The binder, a nanobody, covered a largely helical surface of adenosylmethionine decarboxylase from Neisseriaceae, extending over an adjoining loop and strand. This surface mixed nonpolar side chains with glutamines, threonines and charged residues. All structures and binding outcomes described here were computed, not measured.

Target sequence: MQPENHGLLDLYGCDVESLKDEGRLKNWLSEAAEAAGATILGSHFHTFGGEGGVTGVLLLAESHISIHTWPEHGFAAVDAFICGSSELETVRQILQTALQATNSEWTVYRRGSRWD

Starting binder sequence: EVQLVESGGGLVQPGRSLTLSCAASGFTISNEIMGWYRQAPGKQRELVAAILRRITRYADSVKGRFTISRDNAKNSIYLQMNSLRPEDTALYYCARIYDELSEDDNVWGQGTQVTVSS

Modelled complex:
Amino acid sequence: MQPENHGLLDLYGCDVESLKDEGRLKNWLSEAAEAAGATILGSHFHTFGGEGGVTGVLLLAESHISIHTWPEHGFAAVDAFICGSSELETVRQILQTALQATNSEWTVYRRGSRWD
Amino acid sequence: EVQLVESGGGLVQPGRSLTLSCAASGFTISNEIMGWYRQAPGKQRELVAAILRRITRYADSVKGRFTISRDNAKNSIYLQMNSLRPEDTALYYCARIYDELSEDDNVWGQGTQVTVSS
């Protein structure tokens, strides 16, 4: 694999009920990984009480996707470490659309640029 | 050649329904964000609904009344518009969307007019 891109996705104005819903978030991260052609190895999610946010990570054979939500702010912080720029874009599109974000910030960092 | 062709617009009374259709050619819609925008006279164009795979999003003003769907076999999307109101009057555009938060890099159809008037 070539060096990977690490995307940081800040999603604002998200659907608050989705930000509290561990099951939906796990399903959407899984769908994003599958659409990007990644192999899911496992996951771990935690809900901070019934009205609180969710934190979670989806482990991939190639890397990972993580999320942390703040329903009280309508905000989700996502990091996606995915092989391939078009694959990373797919993850961004799915999660931004699924969470109904009204504004976002997207920053991409190259990882491993010096390994070969 | 990439094209989007809308149909189904018209003049209807308030409270009635219409279905808009959009046929895509030159690309496959199955993994693209597809959607409907509308522009009323003197207003900015606004996103009405978008669909990506099984995920949908709607403008607040149309939630519960409008439903976006797609048919991958026909390479088409649809907008079912129920309980139409005069404020839904607009030119409706089908689009292939790069980012639903920006109109940058969108591919647009020619638009189909919906007029809701008594």

Residues were numbered sequentially along each chain, without an antibody scheme. The starting design engaged the target mainly through its second and third binding loops, CDR2 and CDR3, and served as the first running best.

## Mutant 1: positions 54 and 99

On changing arginine 54 to asparagine and aspartate 99 to alanine, predicted binding fell sharply. Arg54 in CDR2 had formed a salt bridge with target Glu31, while Asp99 in CDR3 had paired with target Arg92 and hydrogen-bonded to target Gln96. The mutant could not be placed reliably on the target. Neutral replacements cannot make salt bridges, a plausible cause, although the two effects were not separated.

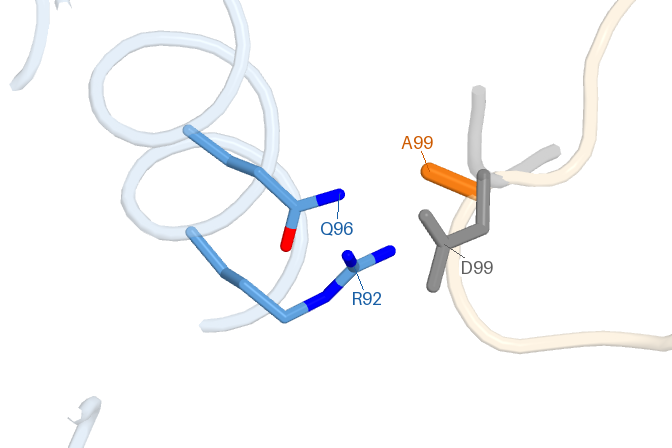
Aspartate 99 to alanine is overlaid on the earlier pose, with the old side chain gray, the new one orange, and target Arg92 and Gln96 blue. In every panel, a dashed line is a polar contact in that particular model; a bond that most other predictions lack is treated as absent in the text.

## Mutant 2: position 52

Set against the running best, the leucine 52 to isoleucine mutant showed far superior predicted binding. This CDR2 residue kept its contact with target Ile94 but shifted from target Gln93 to Thr97, and binder Thr56 lost a backbone hydrogen bond to target Gln100. Both side chains are nonpolar and equal in size, so branching nearer the backbone probably fitted the helix better. The substitution was carried forward.

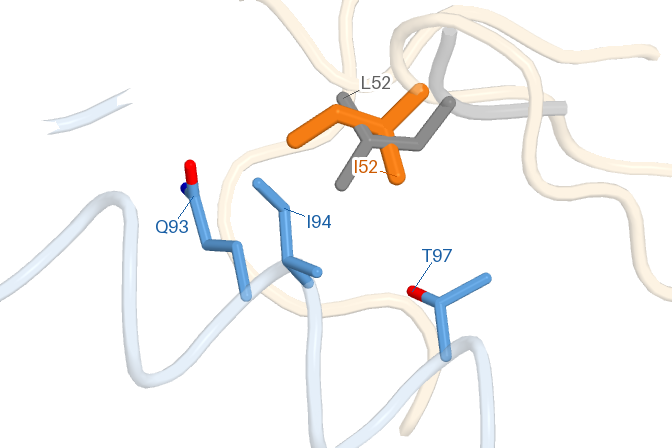
Leucine 52 to isoleucine is shown beside target Gln93, Ile94 and Thr97.

## Mutant 3: position 52

The modelled binding of the isoleucine 52 to threonine mutant was judged far worse. Ile52 had rested against target Ile94 and Thr97, whereas the mutant gave no dependable complex. Threonine is similarly branched but smaller and polar, suggesting that the site also required nonpolar bulk. Ile52 was retained.

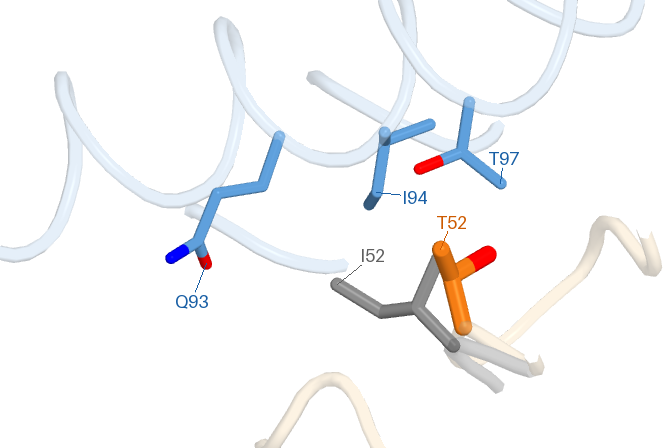
Isoleucine 52 to threonine is overlaid on the earlier pose near target Gln93, Ile94 and Thr97.

## Mutant 4: positions 33, 98 and 100

Bearing isoleucine 33 to leucine, tyrosine 98 to arginine and glutamate 100 to valine, the binder was predicted to bind more strongly. Leu33 in CDR1 preserved the contact with target Gln93. In CDR3, Arg98 only grazed target Glu89 and Gln93, to which tyrosine had hydrogen-bonded. Val100 gave up hydrogen bonds to target Gln96 and Thr97, but still lay against the former and made a backbone bond to target Gln93.

Elsewhere, binder Ile55 reached target Glu31, and binder Arg57 moved a hydrogen bond from the backbone of target Gln100 to that of Gln96. These contacts did not clearly explain the gain, and no single substitution could be credited. All three were carried forward.

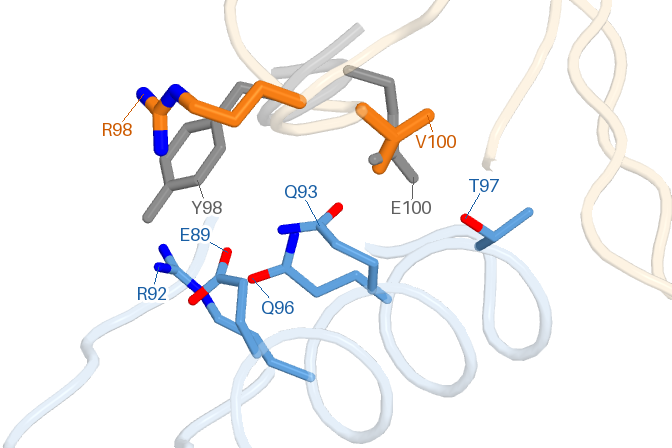
Glutamate 100 to valine and tyrosine 98 to arginine appear with target Glu89, Gln93, Gln96 and Thr97.

## Mutant 5: positions 57, 58 and 99

When arginine 57 to phenylalanine, tyrosine 58 to threonine and aspartate 99 to glutamine were combined, computed binding was much worse. Binder Arg57 had hydrogen-bonded to the target backbone at Gln96 and Ala101, which a phenyl ring cannot do, and glutamine lacked the charge to pair with target Arg92. Binder Tyr58 had made no steady contact. No convincing complex emerged, and the set was discarded.

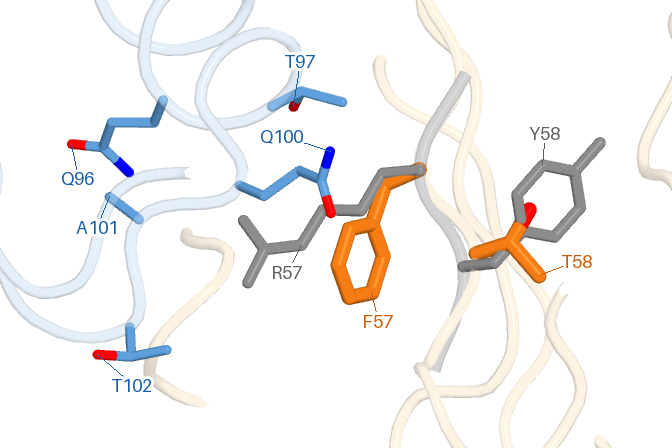
Arginine 57 to phenylalanine and tyrosine 58 to threonine appear with target Gln96, Gln100 and Ala101.

## Mutant 6: positions 33, 52 and 55

With leucine 33 to glycine, isoleucine 52 to asparagine and isoleucine 55 to tryptophan, the binder was expected to bind far less tightly. Together, the original residues had covered target Trp28, Glu31, Gln93, Ile94, Thr97 and Ala98. The mutant's placement was uncertain, perhaps because a lost side chain, a polar amide and a bulky ring together disrupted this packing. None was kept.

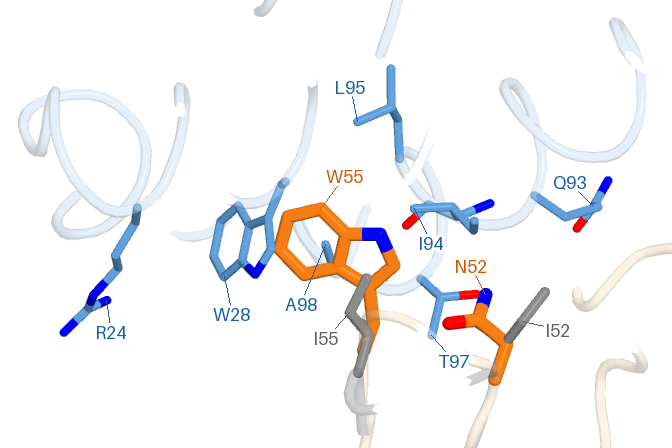
Isoleucine 55 to tryptophan and isoleucine 52 to asparagine are overlaid on the earlier pose near target Trp28, Ile94, Thr97 and Ala98.

## Mutant 7: positions 55 and 98

After isoleucine 55 to valine and arginine 98 to alanine, predicted binding stayed about level. The shorter Val55 kept target Thr97 and Ala98 but no longer reached Trp28, Glu31 or Ile94, and binder Ile52 lost target Thr97. Ala98, like arginine, merely brushed the target. Both positions apparently tolerated trimming, but the running best stood.

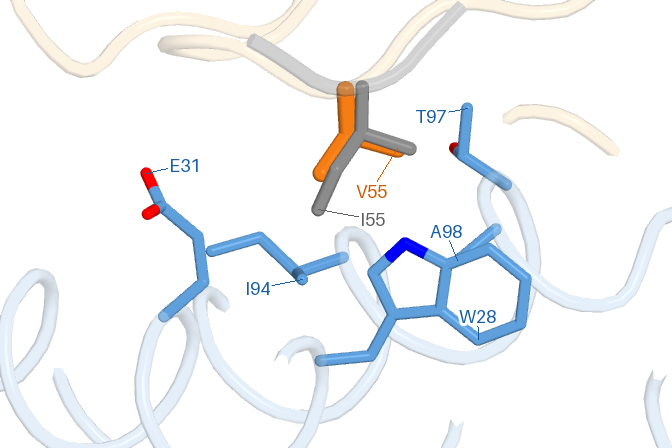
Isoleucine 55 to valine is shown with target Trp28, Glu31, Ile94, Thr97 and Ala98.

## Mutant 8: positions 52, 57 and 101

Compared with the running best, a mutant combining isoleucine 52 to leucine, arginine 57 to asparagine and leucine 101 to tyrosine had far inferior modelled binding and was dropped. Binder Leu101 had lain against target Gln96, Thr102 and Asn103; the new contacts could not be assigned reliably. Restoring the less favored Leu52 and shortening residue 57 may both have contributed, leaving the effect of tyrosine unknown.

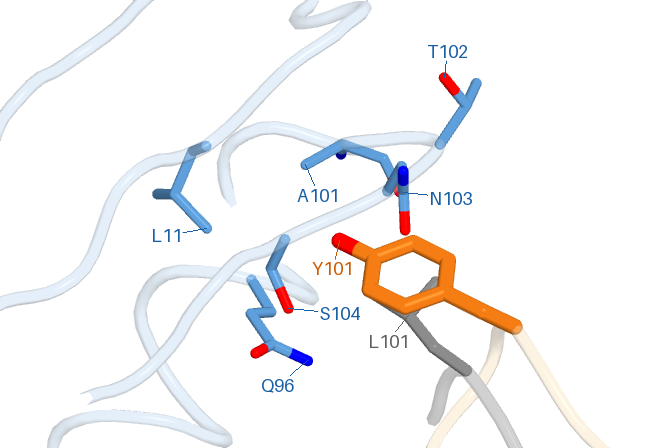
Leucine 101 to tyrosine is shown with target Gln96, Thr102 and Asn103.

## Mutant 9: positions 99, 102 and 104

Predicted binding for aspartate 99 to asparagine, serine 102 to threonine and aspartate 104 to glutamate was judged roughly equivalent. Asn99 lost the salt bridge but still touched target Arg92 and hydrogen-bonded to target Gln96, suggesting that the charge was dispensable here. Binder Val100 lost its contacts with target Gln93 and Gln96. Binder positions 102 and 104 made no steady contact before or after. The set was not adopted.

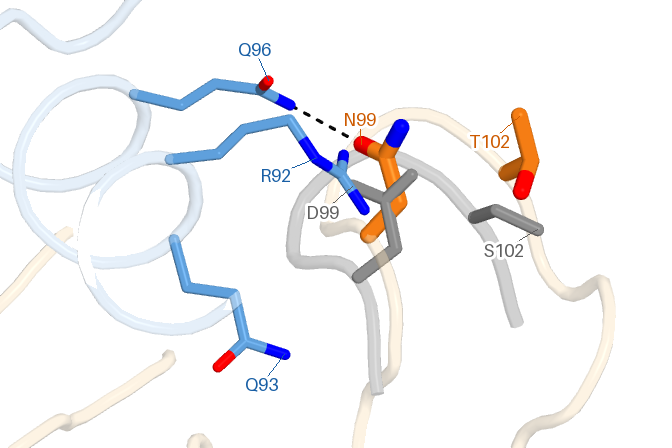
Aspartate 99 to asparagine and serine 102 to threonine appear with target Arg92, Gln93 and Gln96.

## Mutant 10: positions 98 and 105

Bearing arginine 98 to serine and aspartate 105 to asparagine, the binder had essentially unchanged predicted affinity. Ser98 replaced a glancing contact with a backbone hydrogen bond to target Gln93, while binder position 105 remained unengaged. Neither side chain seemed to contribute much, and neither substitution was kept.

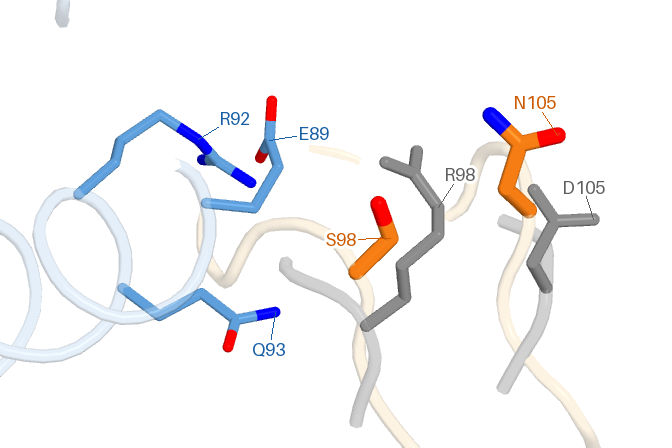
Arginine 98 to serine and aspartate 105 to asparagine appear with target Glu89, Arg92 and Gln93.

## Mutant 11: position 57

When arginine 57 was changed to glycine, the binder was predicted to bind worse. Hydrogen bonds to the target backbone at Gln96 and Ala101 disappeared, and contact with target Thr97 and Gln100 became marginal. Among other shifts, binder Tyr58 gained a backbone bond to target Gln100 and binder Lys63 a salt bridge with target Asp15, possibly compensating in part. Arg57 was retained.

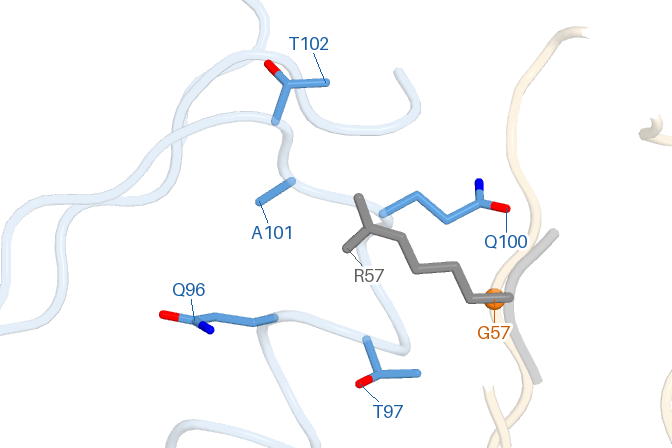
Arginine 57 to glycine is shown with target Gln96, Thr97, Gln100 and Ala101.

## Mutant 12: position 57

With arginine 57 to glutamate, the binder was expected to bind much less tightly. The same hydrogen bonds were lost, and binder Ile55 parted from target Glu31. Glutamate cannot donate hydrogen bonds to backbone carbonyls and may have been repelled by them, which would explain why it fared worse than glycine. It was rejected.

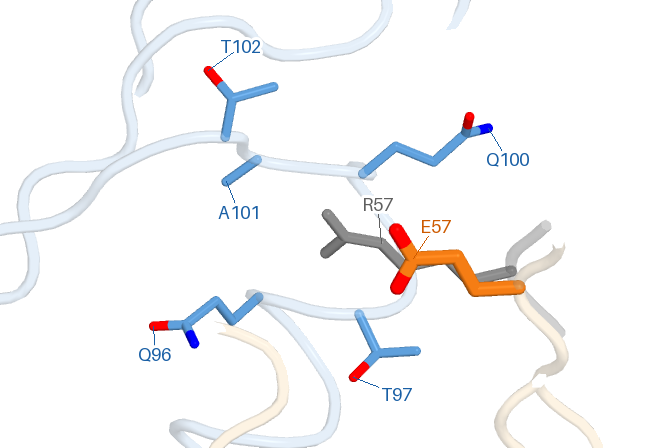
Arginine 57 to glutamate is shown with target Gln96, Thr97, Gln100 and Ala101.

## Mutant 13: positions 100 and 101

On changing valine 100 to glutamate and leucine 101 to tryptophan, predicted binding went up. Glu100, the starting residue, again hydrogen-bonded to target Gln96 and Thr97. Trp101 kept the leucine's contacts and added target Ala101 and Ser104, its broad ring plausibly covering more of the loop and strand. Binder Asn31, Leu33 and Ile52 gained contacts with target Thr90, Thr97 and Gln93, respectively, while binder Ile55 and Arg57 lost some. Neither substitution was tested alone, and both were carried forward.

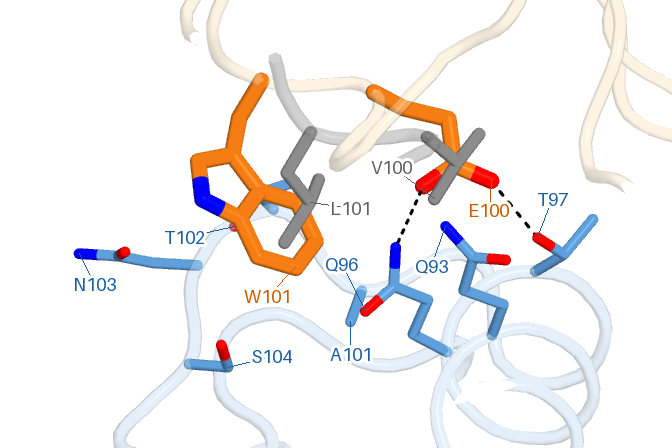
Leucine 101 to tryptophan and valine 100 to glutamate appear with target Gln96, Thr97 and Ala101 through Ser104.

## Mutant 14: position 97

Set against the running best, the isoleucine 97 to leucine mutant was nearly indistinguishable in computed binding. This CDR3 residue bonded to target Gln93 through its backbone, which either side chain allowed. Binder Leu33 lost contact with target Thr97 at no evident cost. Ile97 remained.

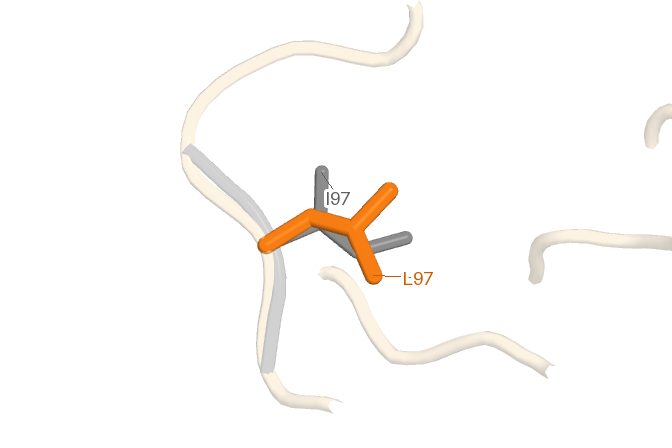
Isoleucine 97 to leucine is shown with no target residue near enough to draw.

## Mutant 15: positions 53 and 101

Modelled binding for arginine 53 to glycine with tryptophan 101 to arginine was judged far worse. Binder Arg53 had formed a salt bridge with target Glu31 and leaned on target Ala35. Glycine could do neither, and a flexible, charged arginine probably replaced the tryptophan ring poorly. The mutant had no well-defined binding mode, the loss could not be apportioned, and both substitutions were dropped.

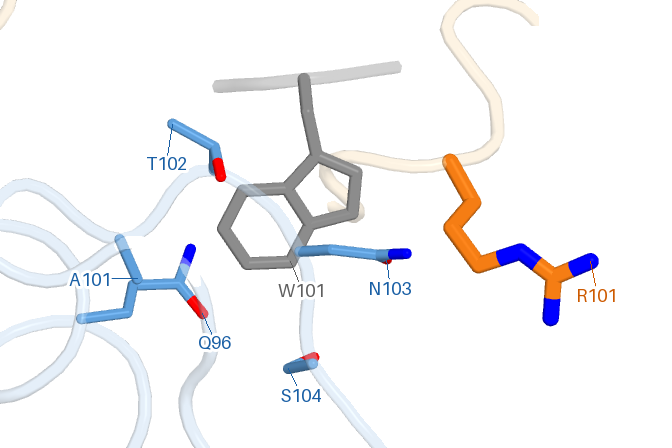
Tryptophan 101 to arginine is overlaid on the earlier pose near target Gln96 and Ala101 through Ser104.

## Mutant 16: position 54

Bearing arginine 54 to glycine, the binder was predicted to bind far less strongly. The salt bridge from this position to target Glu31 vanished, and binder Asn31 and Ile55 lost target Thr90 and Ile94, respectively. New contacts by binder Arg57, Arg98 and Trp101 did not compensate. The charge pair therefore appeared important, although glycine may also have loosened the loop. Arg54 was retained.

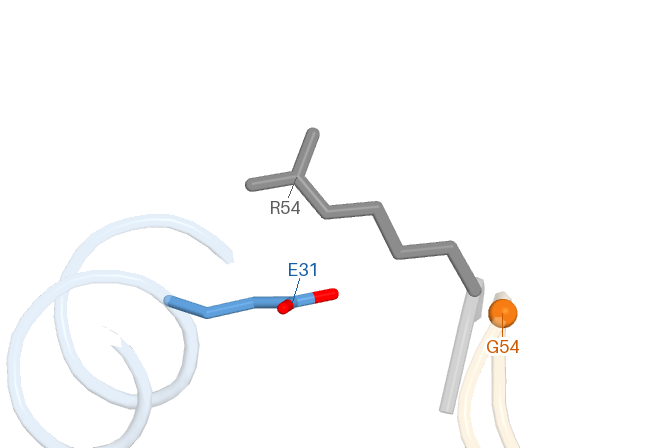
Arginine 54 to glycine is shown with target Glu31.

## Resulting design and target preferences

Mutant 13 was the best overall, with far better predicted binding than the start. Its net substitutions were isoleucine 33 to leucine, leucine 52 to isoleucine, tyrosine 98 to arginine and leucine 101 to tryptophan.

Final binder sequence: EVQLVESGGGLVQPGRSLTLSCAASGFTISNELMGWYRQAPGKQRELVAAIIRRITRYADSVKGRFTISRDNAKNSIYLQMNSLRPEDTALYYCARIRDEWSEDDNVWGQGTQVTVSS

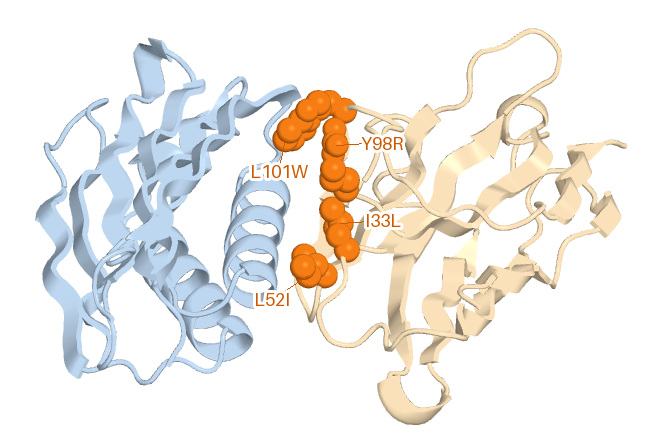
The final complex is shown with the target pale blue, the binder pale orange and side chains differing from the start as orange spheres.

The predictions most clearly favored three CDR2 features: isoleucine at 52 against target Ile94 and Thr97, arginine at 54 facing target Glu31, and arginine at 57 donating hydrogen bonds to the target backbone. Combined substitutions gave less direct support for binder Arg53, aliphatic residues at 33 and 55, aspartate or asparagine at 99, and Glu100 together with Trp101. Binder positions 97, 98, 102, 104 and 105 tolerated the replacements tried. The predictions argued against a small polar residue at 52, a negative charge at 57, and removal of the arginine side chains at 54 or 57.